Side-chain preferences of a nanobody against an Aureimonas germination protease

The target is a germination protease from Aureimonas, or possibly one domain of it. The site spans strand residues, a proline-containing loop and a short helical stretch.

Target sequence: MSRYRIETGTVEGQDWVPGPFHDAINALNDHDAVQAVRETLSQSGFADGWGDHARVLDPERREIARVPLDRSFWEH

Starting nanobody (VHH) sequence: QLQLVESGGGLVQAGGSMRLSCAASGSVDDIFEGWHRQAPGKQRELVAAIVDDQIYYDDSVKGRFTISRDNTKNTVYLQMNSLKVEDTAVYYCARKLRSNPRELYWGQGTQVTVSS

This is the structural model for those sequences.
């Protein structure tokens, strides 16, 4: 298991603007970490003021995924 | 059109205090009110925010900074105490409106410089 980070924020053009939420999770691999985003945000009480995207950072703090927090994301 | 104006920045000695203000024109229903900062060569970071009724602080400023709101003046404040050299940055206020939650409105920024 490796330590990944989930952050919320707002995307402005190509820029990442950090929002208030960040959390660390343990996952076996990158895919499992990305799959954990919806449950992590739901259990933390996600609010629209947190941002319009989430991103996942690997143990070396590299961004491995950036997902829009739109209707399609929540319905899956 | 929402406009945000920051004030209160300047030069301060380490250990000192400073209060930043962010006055807004015409906004009444915010879902996010916050302060971000950006030091030279660094990424912009969220310092403190009010999201609905909940207050957030970055770990680096907890216990030293206090965010507050005066609704009669439509102004958000950042009280900064026990300032450190690493707090040196341009500070930006930001808001999101409930009517347009995908857009973030920014002030032009105010410089805070903490000298040792």
């Amino acid at each position: 298991m490796s330590r990944y980070r989930i952050e919320t924020g707002t995307v402005e053009g190509q820029d990442w603007v950090p929002g208030p939420f960040h959390d660390a999770i343990n996952a076996l691999n990158d895919h499992d970490a990305v799959q954990a985003v919806r449950e992590t945000l739901s259990q933390s009480g996600f609010a629209d003021g947190w941002g319009d995207h989430a991103r996942v950072l690997d143990p070396e703090r590299r961004e491995i995924a950036r997902v829009p927090l739109d209707r399609s994301f929540w319905e899956h | 059109q929402l406009q945000l104006v920051e004030s209160g920045g300047g030069l301060v000695q380490a250990g000192g205090s400073m209060r930043l203000s962010c006055a807004a024109s015409g906004s009444v229903d915010d879902i996010f009110e916050g302060w971000h900062r950006q030091a030279p060569g660094k990424q912009r970071e969220l310092v403190a925010a009010i999201v609905d009724d909940q207050i957030y602080y970055d770990d680096s400023v907890k216990g030293r900074f206090t965010i507050s709101r005066d609704n009669t003046k439509n102004t958000v404040y950042l009280q900064m105490n026990s300032l450190k050299v690493e707090d040196t940055a341009v500070y930006y206020c930001a808001r999101k409106l409930r009517s347009n939650p995908r857009e973030l409105y920014w002030g032009q920024g105010t410089q805070v410089t903490v000298s040792s």

All structures and effects on binding here are a prediction model's presumably reasonable guesses, and none is measured. Numbering is sequential along each chain and follows no antibody scheme.

On the strands, binder K96 in CDR3 hydrogen-bonds to target T10, and binder L104 rests against target T10 and V17. At the helix, binder I31 in CDR1 covers target D48 and G49, and binder F32 (CDR1) and V51 (CDR2) also meet G49. Binder Y56 in CDR2 lies against P20 in the target's loop. The nanobody's framework takes part too: H36 touches target V17 and hydrogen-bonds to the backbone of P18, L46 runs along target P18, G19 and P20, and W106 contacts target E12 and V17, hydrogen-bonding to the former.

Each mutant is made from, and compared with, the current lead, which is initially the starting design. Substitutions always refer to the binder.

1. For F32S/V51W/Y56S, the predicted call is greatly reduced binding. In the lead, F32 and V51 sit against target G49, and Y56 against target P20. The serines remove two aromatic surfaces, while tryptophan needs much more room than valine. The mutant cannot be placed reliably on the target, so its contacts are unknown, and any of these changes could be responsible.

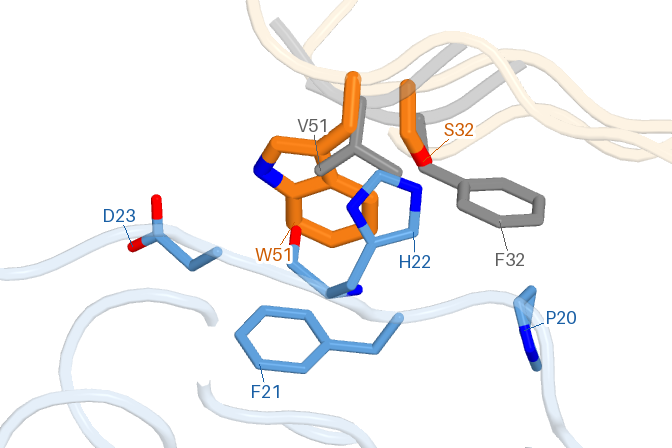
V51W and F32S near target P20, F21, H22 and D23, with the old binder laid onto the new pose, old side chains gray, new ones orange and target residues blue. The close-ups each come from a single predicted structure, whose polar contacts are dashed; the description keeps to bonds found in a majority of the models.

2. Should F32Y/Y56F/L104F be made, recognition of the target is predicted to continue about unaltered. Y32 only grazes target P18, P20 and G49, F56 contacts target W50 as well as P20, and F104 keeps leucine's partners, T10 and V17. Binder H36 loses both its V17 contact and its hydrogen bond to P18. Gains and losses may cancel, and the lead stays.

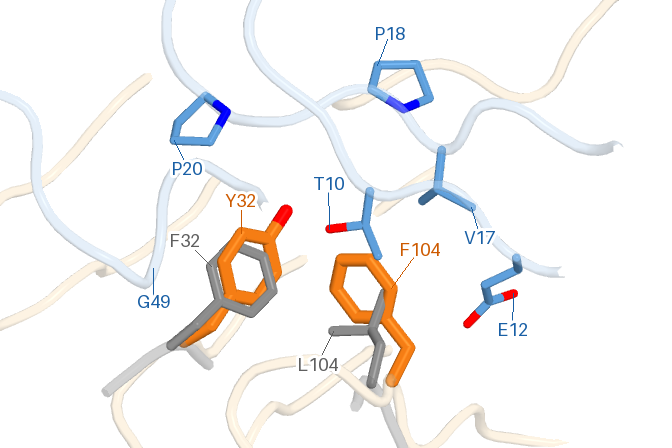
L104F and F32Y with target T10, E12, V17, P18, P20 and G49.

3. With F32R/D52L/Y56F, binding is expected to fall far below that of the current lead. Arginine puts a charge where F32 meets target G49, and leucine replaces a CDR2 aspartate that just brushes target A47. No dependable pose emerges. Since Y56F also appears in the neutral mutant 2, suspicion leans toward the other two substitutions.

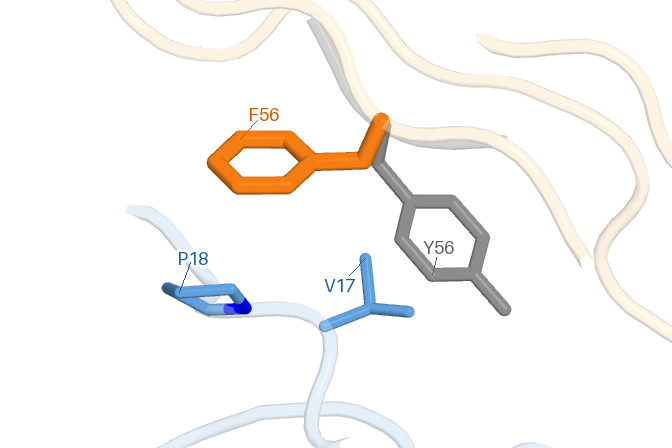
Y56F near target V17 and P18, with the old binder laid onto the new pose.

4. The V51F/D52L/Y56M substitutions reduce predicted affinity for the target. They enlarge the side chain facing target G49, remove a charge near A47 and exchange the ring on P20 for a flexible chain. The new contacts are uncertain, but making CDR2 more hydrophobic does not appear to be enough.

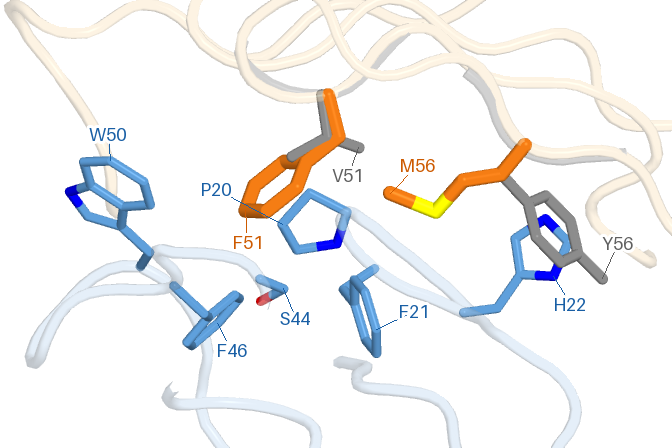
V51F and Y56M near target P20, F21, F46 and W50, with the old binder overlaid on the new pose.

5. With Y56R in place, the modelled binder plausibly binds the target worse. This single substitution isolates the residue lying against target P20. Aromatic faces stack well on proline rings, and a flexible, charged arginine is probably a poor replacement, although its placement is unresolved.

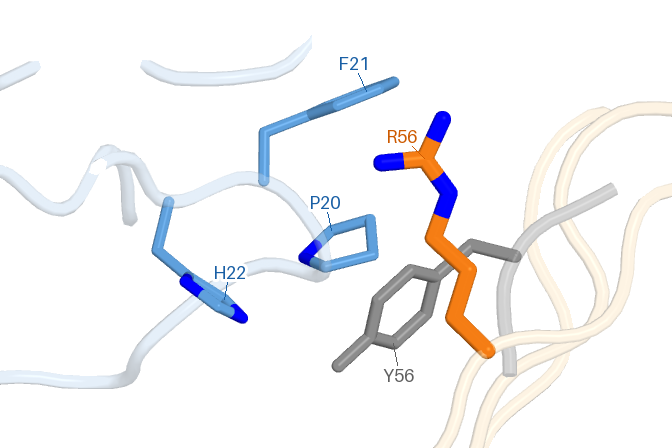
Y56R with target P20, F21 and H22.

6. There is reason to expect that D53G/Q54R/K96L makes binding much weaker. Binder D53 and Q54 in CDR2 have no lasting contact with the target, whereas K96 donates a hydrogen bond to target T10 that a leucine side chain cannot make. That loss is a candidate cause, but with three changes and no trustworthy pose it remains an inference.

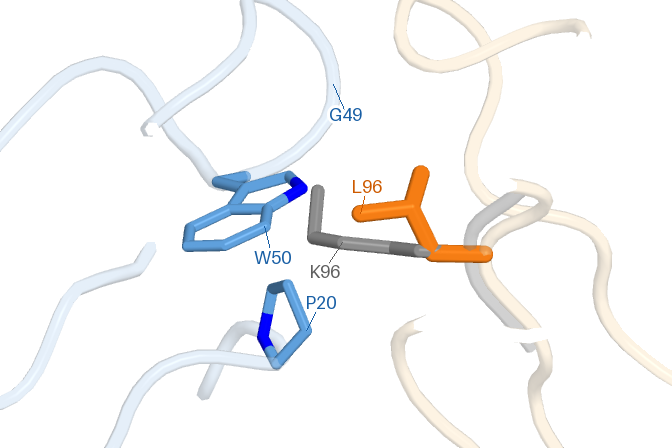
K96L near target P20, G49 and W50, with the old binder laid onto the new pose.

7. For Y56L/R102N/L104K, the prediction is sharply reduced binding. The ring against target P20 disappears, as does a CDR3 arginine that skims target D52. Lysine brings a charge to the position that covers target T10 and V17, where burial would probably be costly. The mutant's position on the target is unsettled, and the effects cannot be separated.

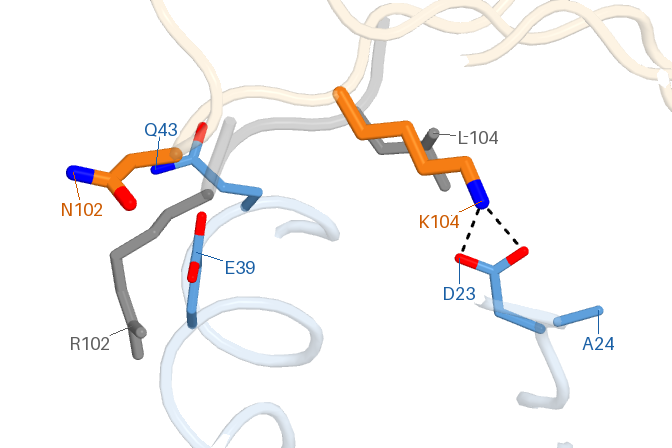
L104K and R102N near target D23, A24, E39 and Q43, with the old binder superposed on the new pose.

8. Should K96Q/S99P/L104P be made, recognition is predicted to deteriorate. Both CDR3 residues that meet target T10 change, along with S99, which has no regular partner. Prolines restrict the backbone and lack an amide hydrogen, so two of them may reshape the loop, but the modelled complex is too uncertain to confirm this.

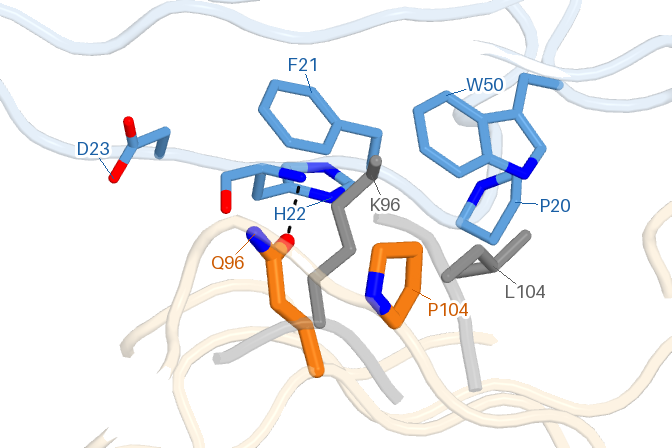
K96Q and L104P near target P20, F21, H22, D23 and W50, with the old binder laid onto the new pose.

9. In the I31V/F32H/L104Y mutant, binding is expected to decrease relative to the current lead. Facing the target helix, valine is shorter than isoleucine and histidine more polar than phenylalanine. Tyrosine adds bulk and a hydroxyl where leucine meets target T10 and V17. Each could loosen a nonpolar contact, and no reliable pose shows which does.

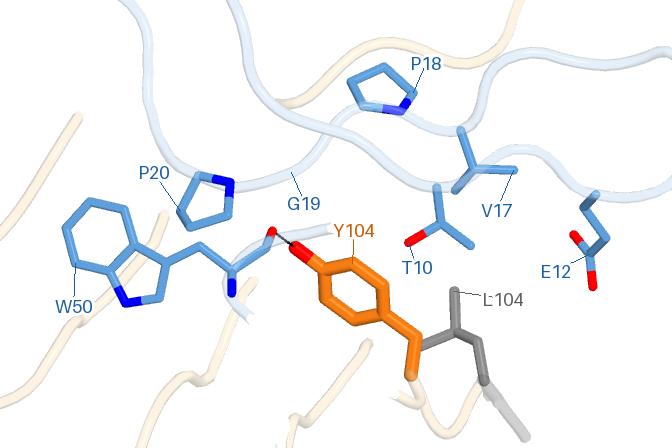
L104Y with target T10, E12, V17, P18, G19, P20 and W50.

10. The Y56D substitution greatly reduces predicted affinity. Aspartate offers little surface to cover target P20, and its charge may be unwelcome at a site that includes the target's acidic D48 and D52. The new arrangement is uncertain, but either effect could explain why this fares worse than Y56R.

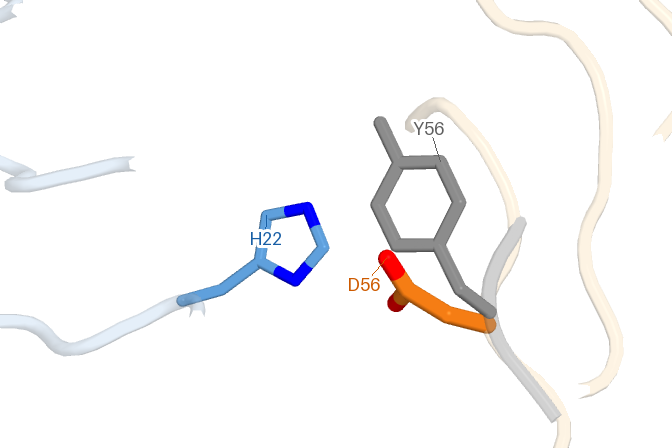
Y56D near target H22, with the old binder overlaid on the new pose.

11. With D52V/Y56E/K96Y in place, the modelled binder plausibly binds far worse. An acid again replaces the ring on target P20, the lysine bonded to target T10 is gone, and valine takes the peripheral spot by A47. The complex has no well-defined geometry. The result agrees with Y56D, though it does not isolate glutamate.

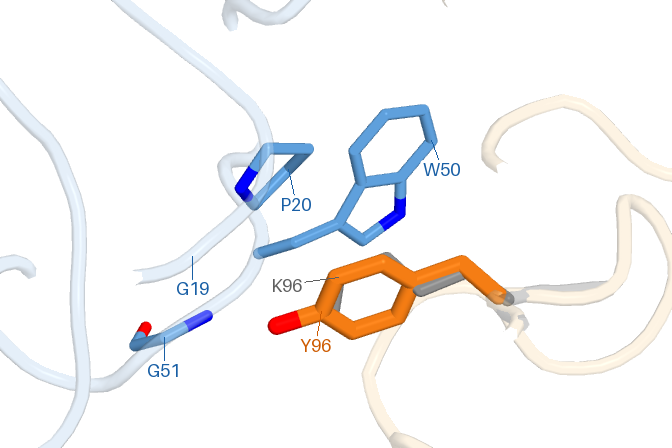
K96Y near target G19, P20, W50 and G51, with the old binder laid onto the new pose.

12. There is reason to expect that Q54K makes binding much stronger. Neither glutamine nor lysine holds a steady target contact at this CDR2 position, but nearby binder Y56 gains a hydrogen bond to target W50. The effect thus seems indirect, perhaps a shift in the loop or attraction to the acidic target. Mutant 6 also has a positive charge here, but its other substitutions could mask any benefit. Q54K is carried forward as the current lead.

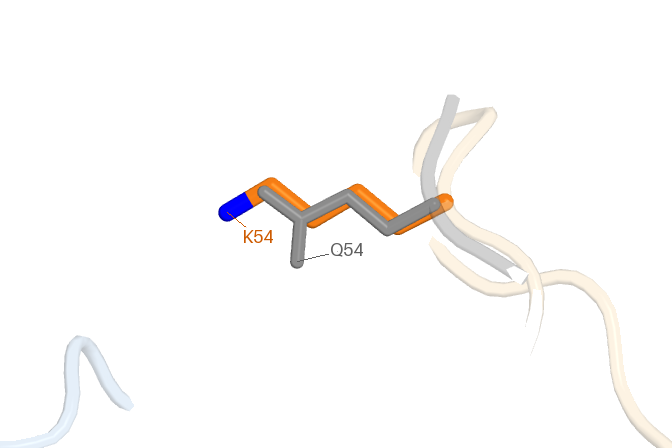
Q54K, with no target residue close enough to be drawn.

13. For D30S/I55P/L104I, the predicted call is enhanced binding. Positions 30 in CDR1 and 55 in CDR2 have no persistent target contact before or after, and I104 meets target T10 and V17 just as leucine does. The contacts therefore do not explain the gain. Proline might stiffen CDR2, serine removes a negative charge, and isoleucine may fit the strands better, but none can be credited alone. All three join Q54K in the current lead.

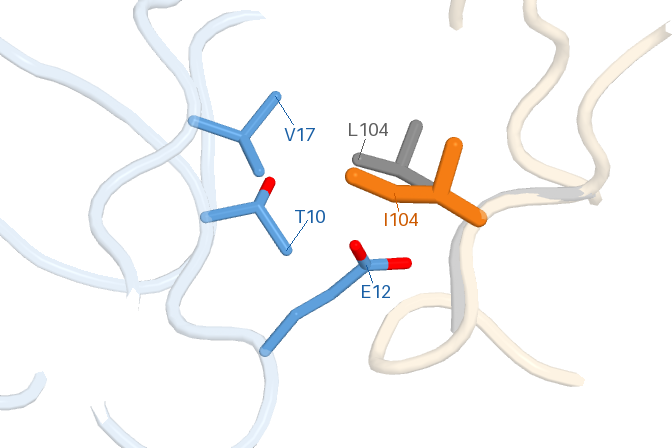
L104I with target T10, E12 and V17.

14. Should I31H be made, recognition is predicted to deteriorate severely. Isoleucine lies against target D48 and G49, where glycine's lack of a side chain leaves the helix backbone accessible. A flat, polar imidazole presumably fits that surface less well than a branched hydrocarbon, though the mutant cannot be positioned with confidence.

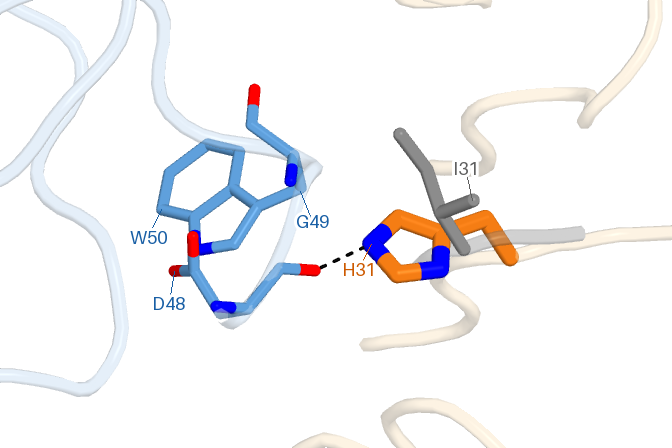
I31H with target D48, G49 and W50.

15. With I104F, binding is expected to drop far below that of the current lead. Phenylalanine keeps target T10 and V17 and adds both contact and a backbone hydrogen bond with E12, while binder K96 now presses against T10. Across the interface, however, binder F32 loses target P20 and binder V51 loses target W50, contacts that the current lead has. The larger ring may shift the whole nanobody at a net cost. F104 also occurs in the neutral mutant 2, so the penalty may depend on the surrounding sequence and on the residue replaced.

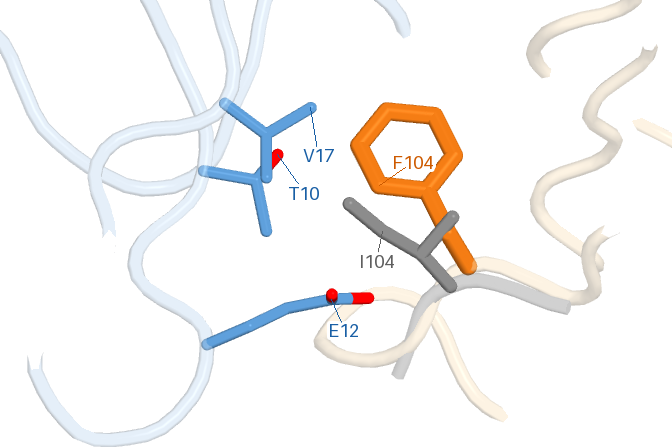
I104F with target T10, E12 and V17.

16. The I104G substitution greatly reduces computed affinity. Glycine leaves no side chain to cover target T10 and V17, and it makes the end of CDR3 more flexible. No convincing pose results, which fits a need for some nonpolar bulk here.

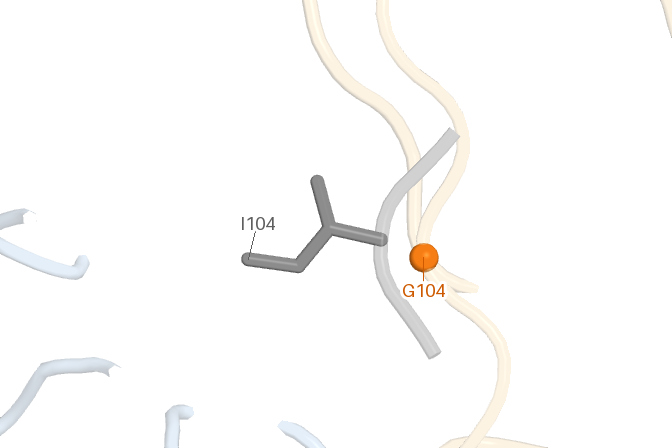
I104G, with the old binder laid onto the new pose and no target residue close enough to be drawn.

17. With I31V in place, the modelled binder plausibly binds worse. Valine still reaches target D48 and G49, but binder V51 loses its contact with target W50. Removing a single carbon may slightly alter how the nanobody sits on the helix. The penalty is milder than for histidine, as suits a more conservative substitution.

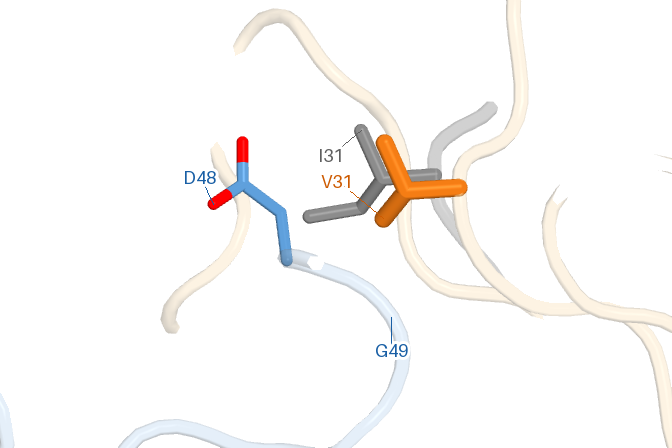
I31V with target D48 and G49.

18. There is reason to expect that Y56L makes binding much weaker. Leucine still touches target P20 but cannot make tyrosine's hydrogen bond to W50, and binder F32 loses its own contact with P20. Hydrophobicity alone seems insufficient here, and in this lead both the ring and its hydroxyl probably contribute.

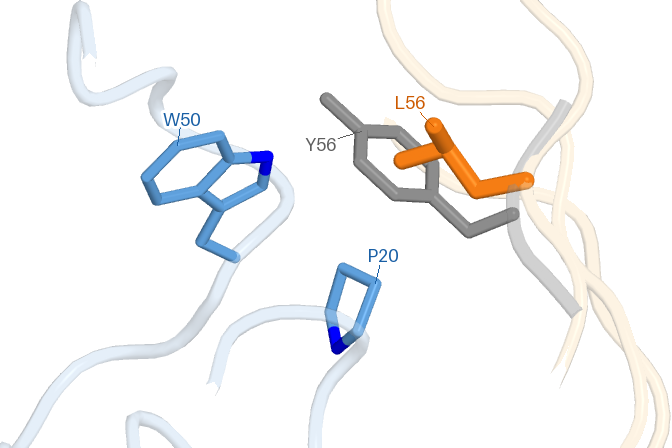
Y56L with target P20 and W50.

The best design overall is mutant 13, which carries D30S/Q54K/I55P/L104I. It is predicted to bind far better than the starting design, and its interface is modelled with moderate confidence.

Final sequence: QLQLVESGGGLVQAGGSMRLSCAASGSVDSIFEGWHRQAPGKQRELVAAIVDDKPYYDDSVKGRFTISRDNTKNTVYLQMNSLKVEDTAVYYCARKLRSNPREIYWGQGTQVTVSS

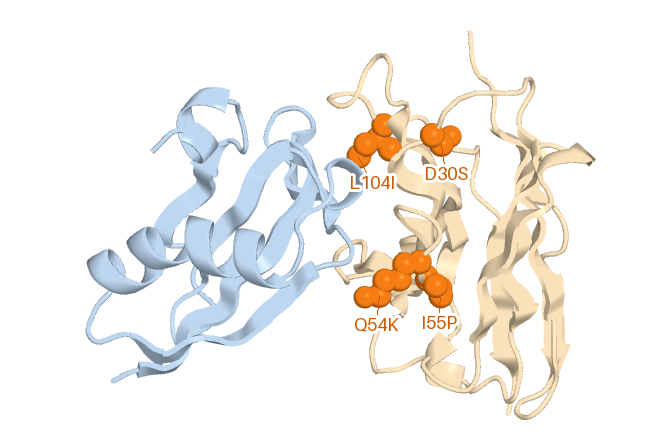
The whole final complex, with the target pale blue, the binder pale orange and the side chains that differ from the start shown as orange spheres.

Against this target, the predictions favor an aromatic residue at binder position 56, with tyrosine able both to cover target P20 and to hydrogen-bond to W50. They favor medium-sized, branched hydrocarbons on either side: isoleucine at 31 against target D48 and G49, and isoleucine at 104 against target T10 and V17. Lysine at 54 is strongly favored despite having no steady contact, while S30 and P55 are supported only together with I104.

The best design also keeps binder F32 and V51 against the helix and K96 bonded to target T10, although these are varied only in combinations. Framework H36, L46 and W106 complete the interface and are never varied. The predictions argue against a charged or aliphatic residue at 56, histidine or a shorter chain at 31, and glycine or, in the final sequence, phenylalanine at 104. They also caution against gaining contacts on the target's strands at the expense of those on P20 and W50.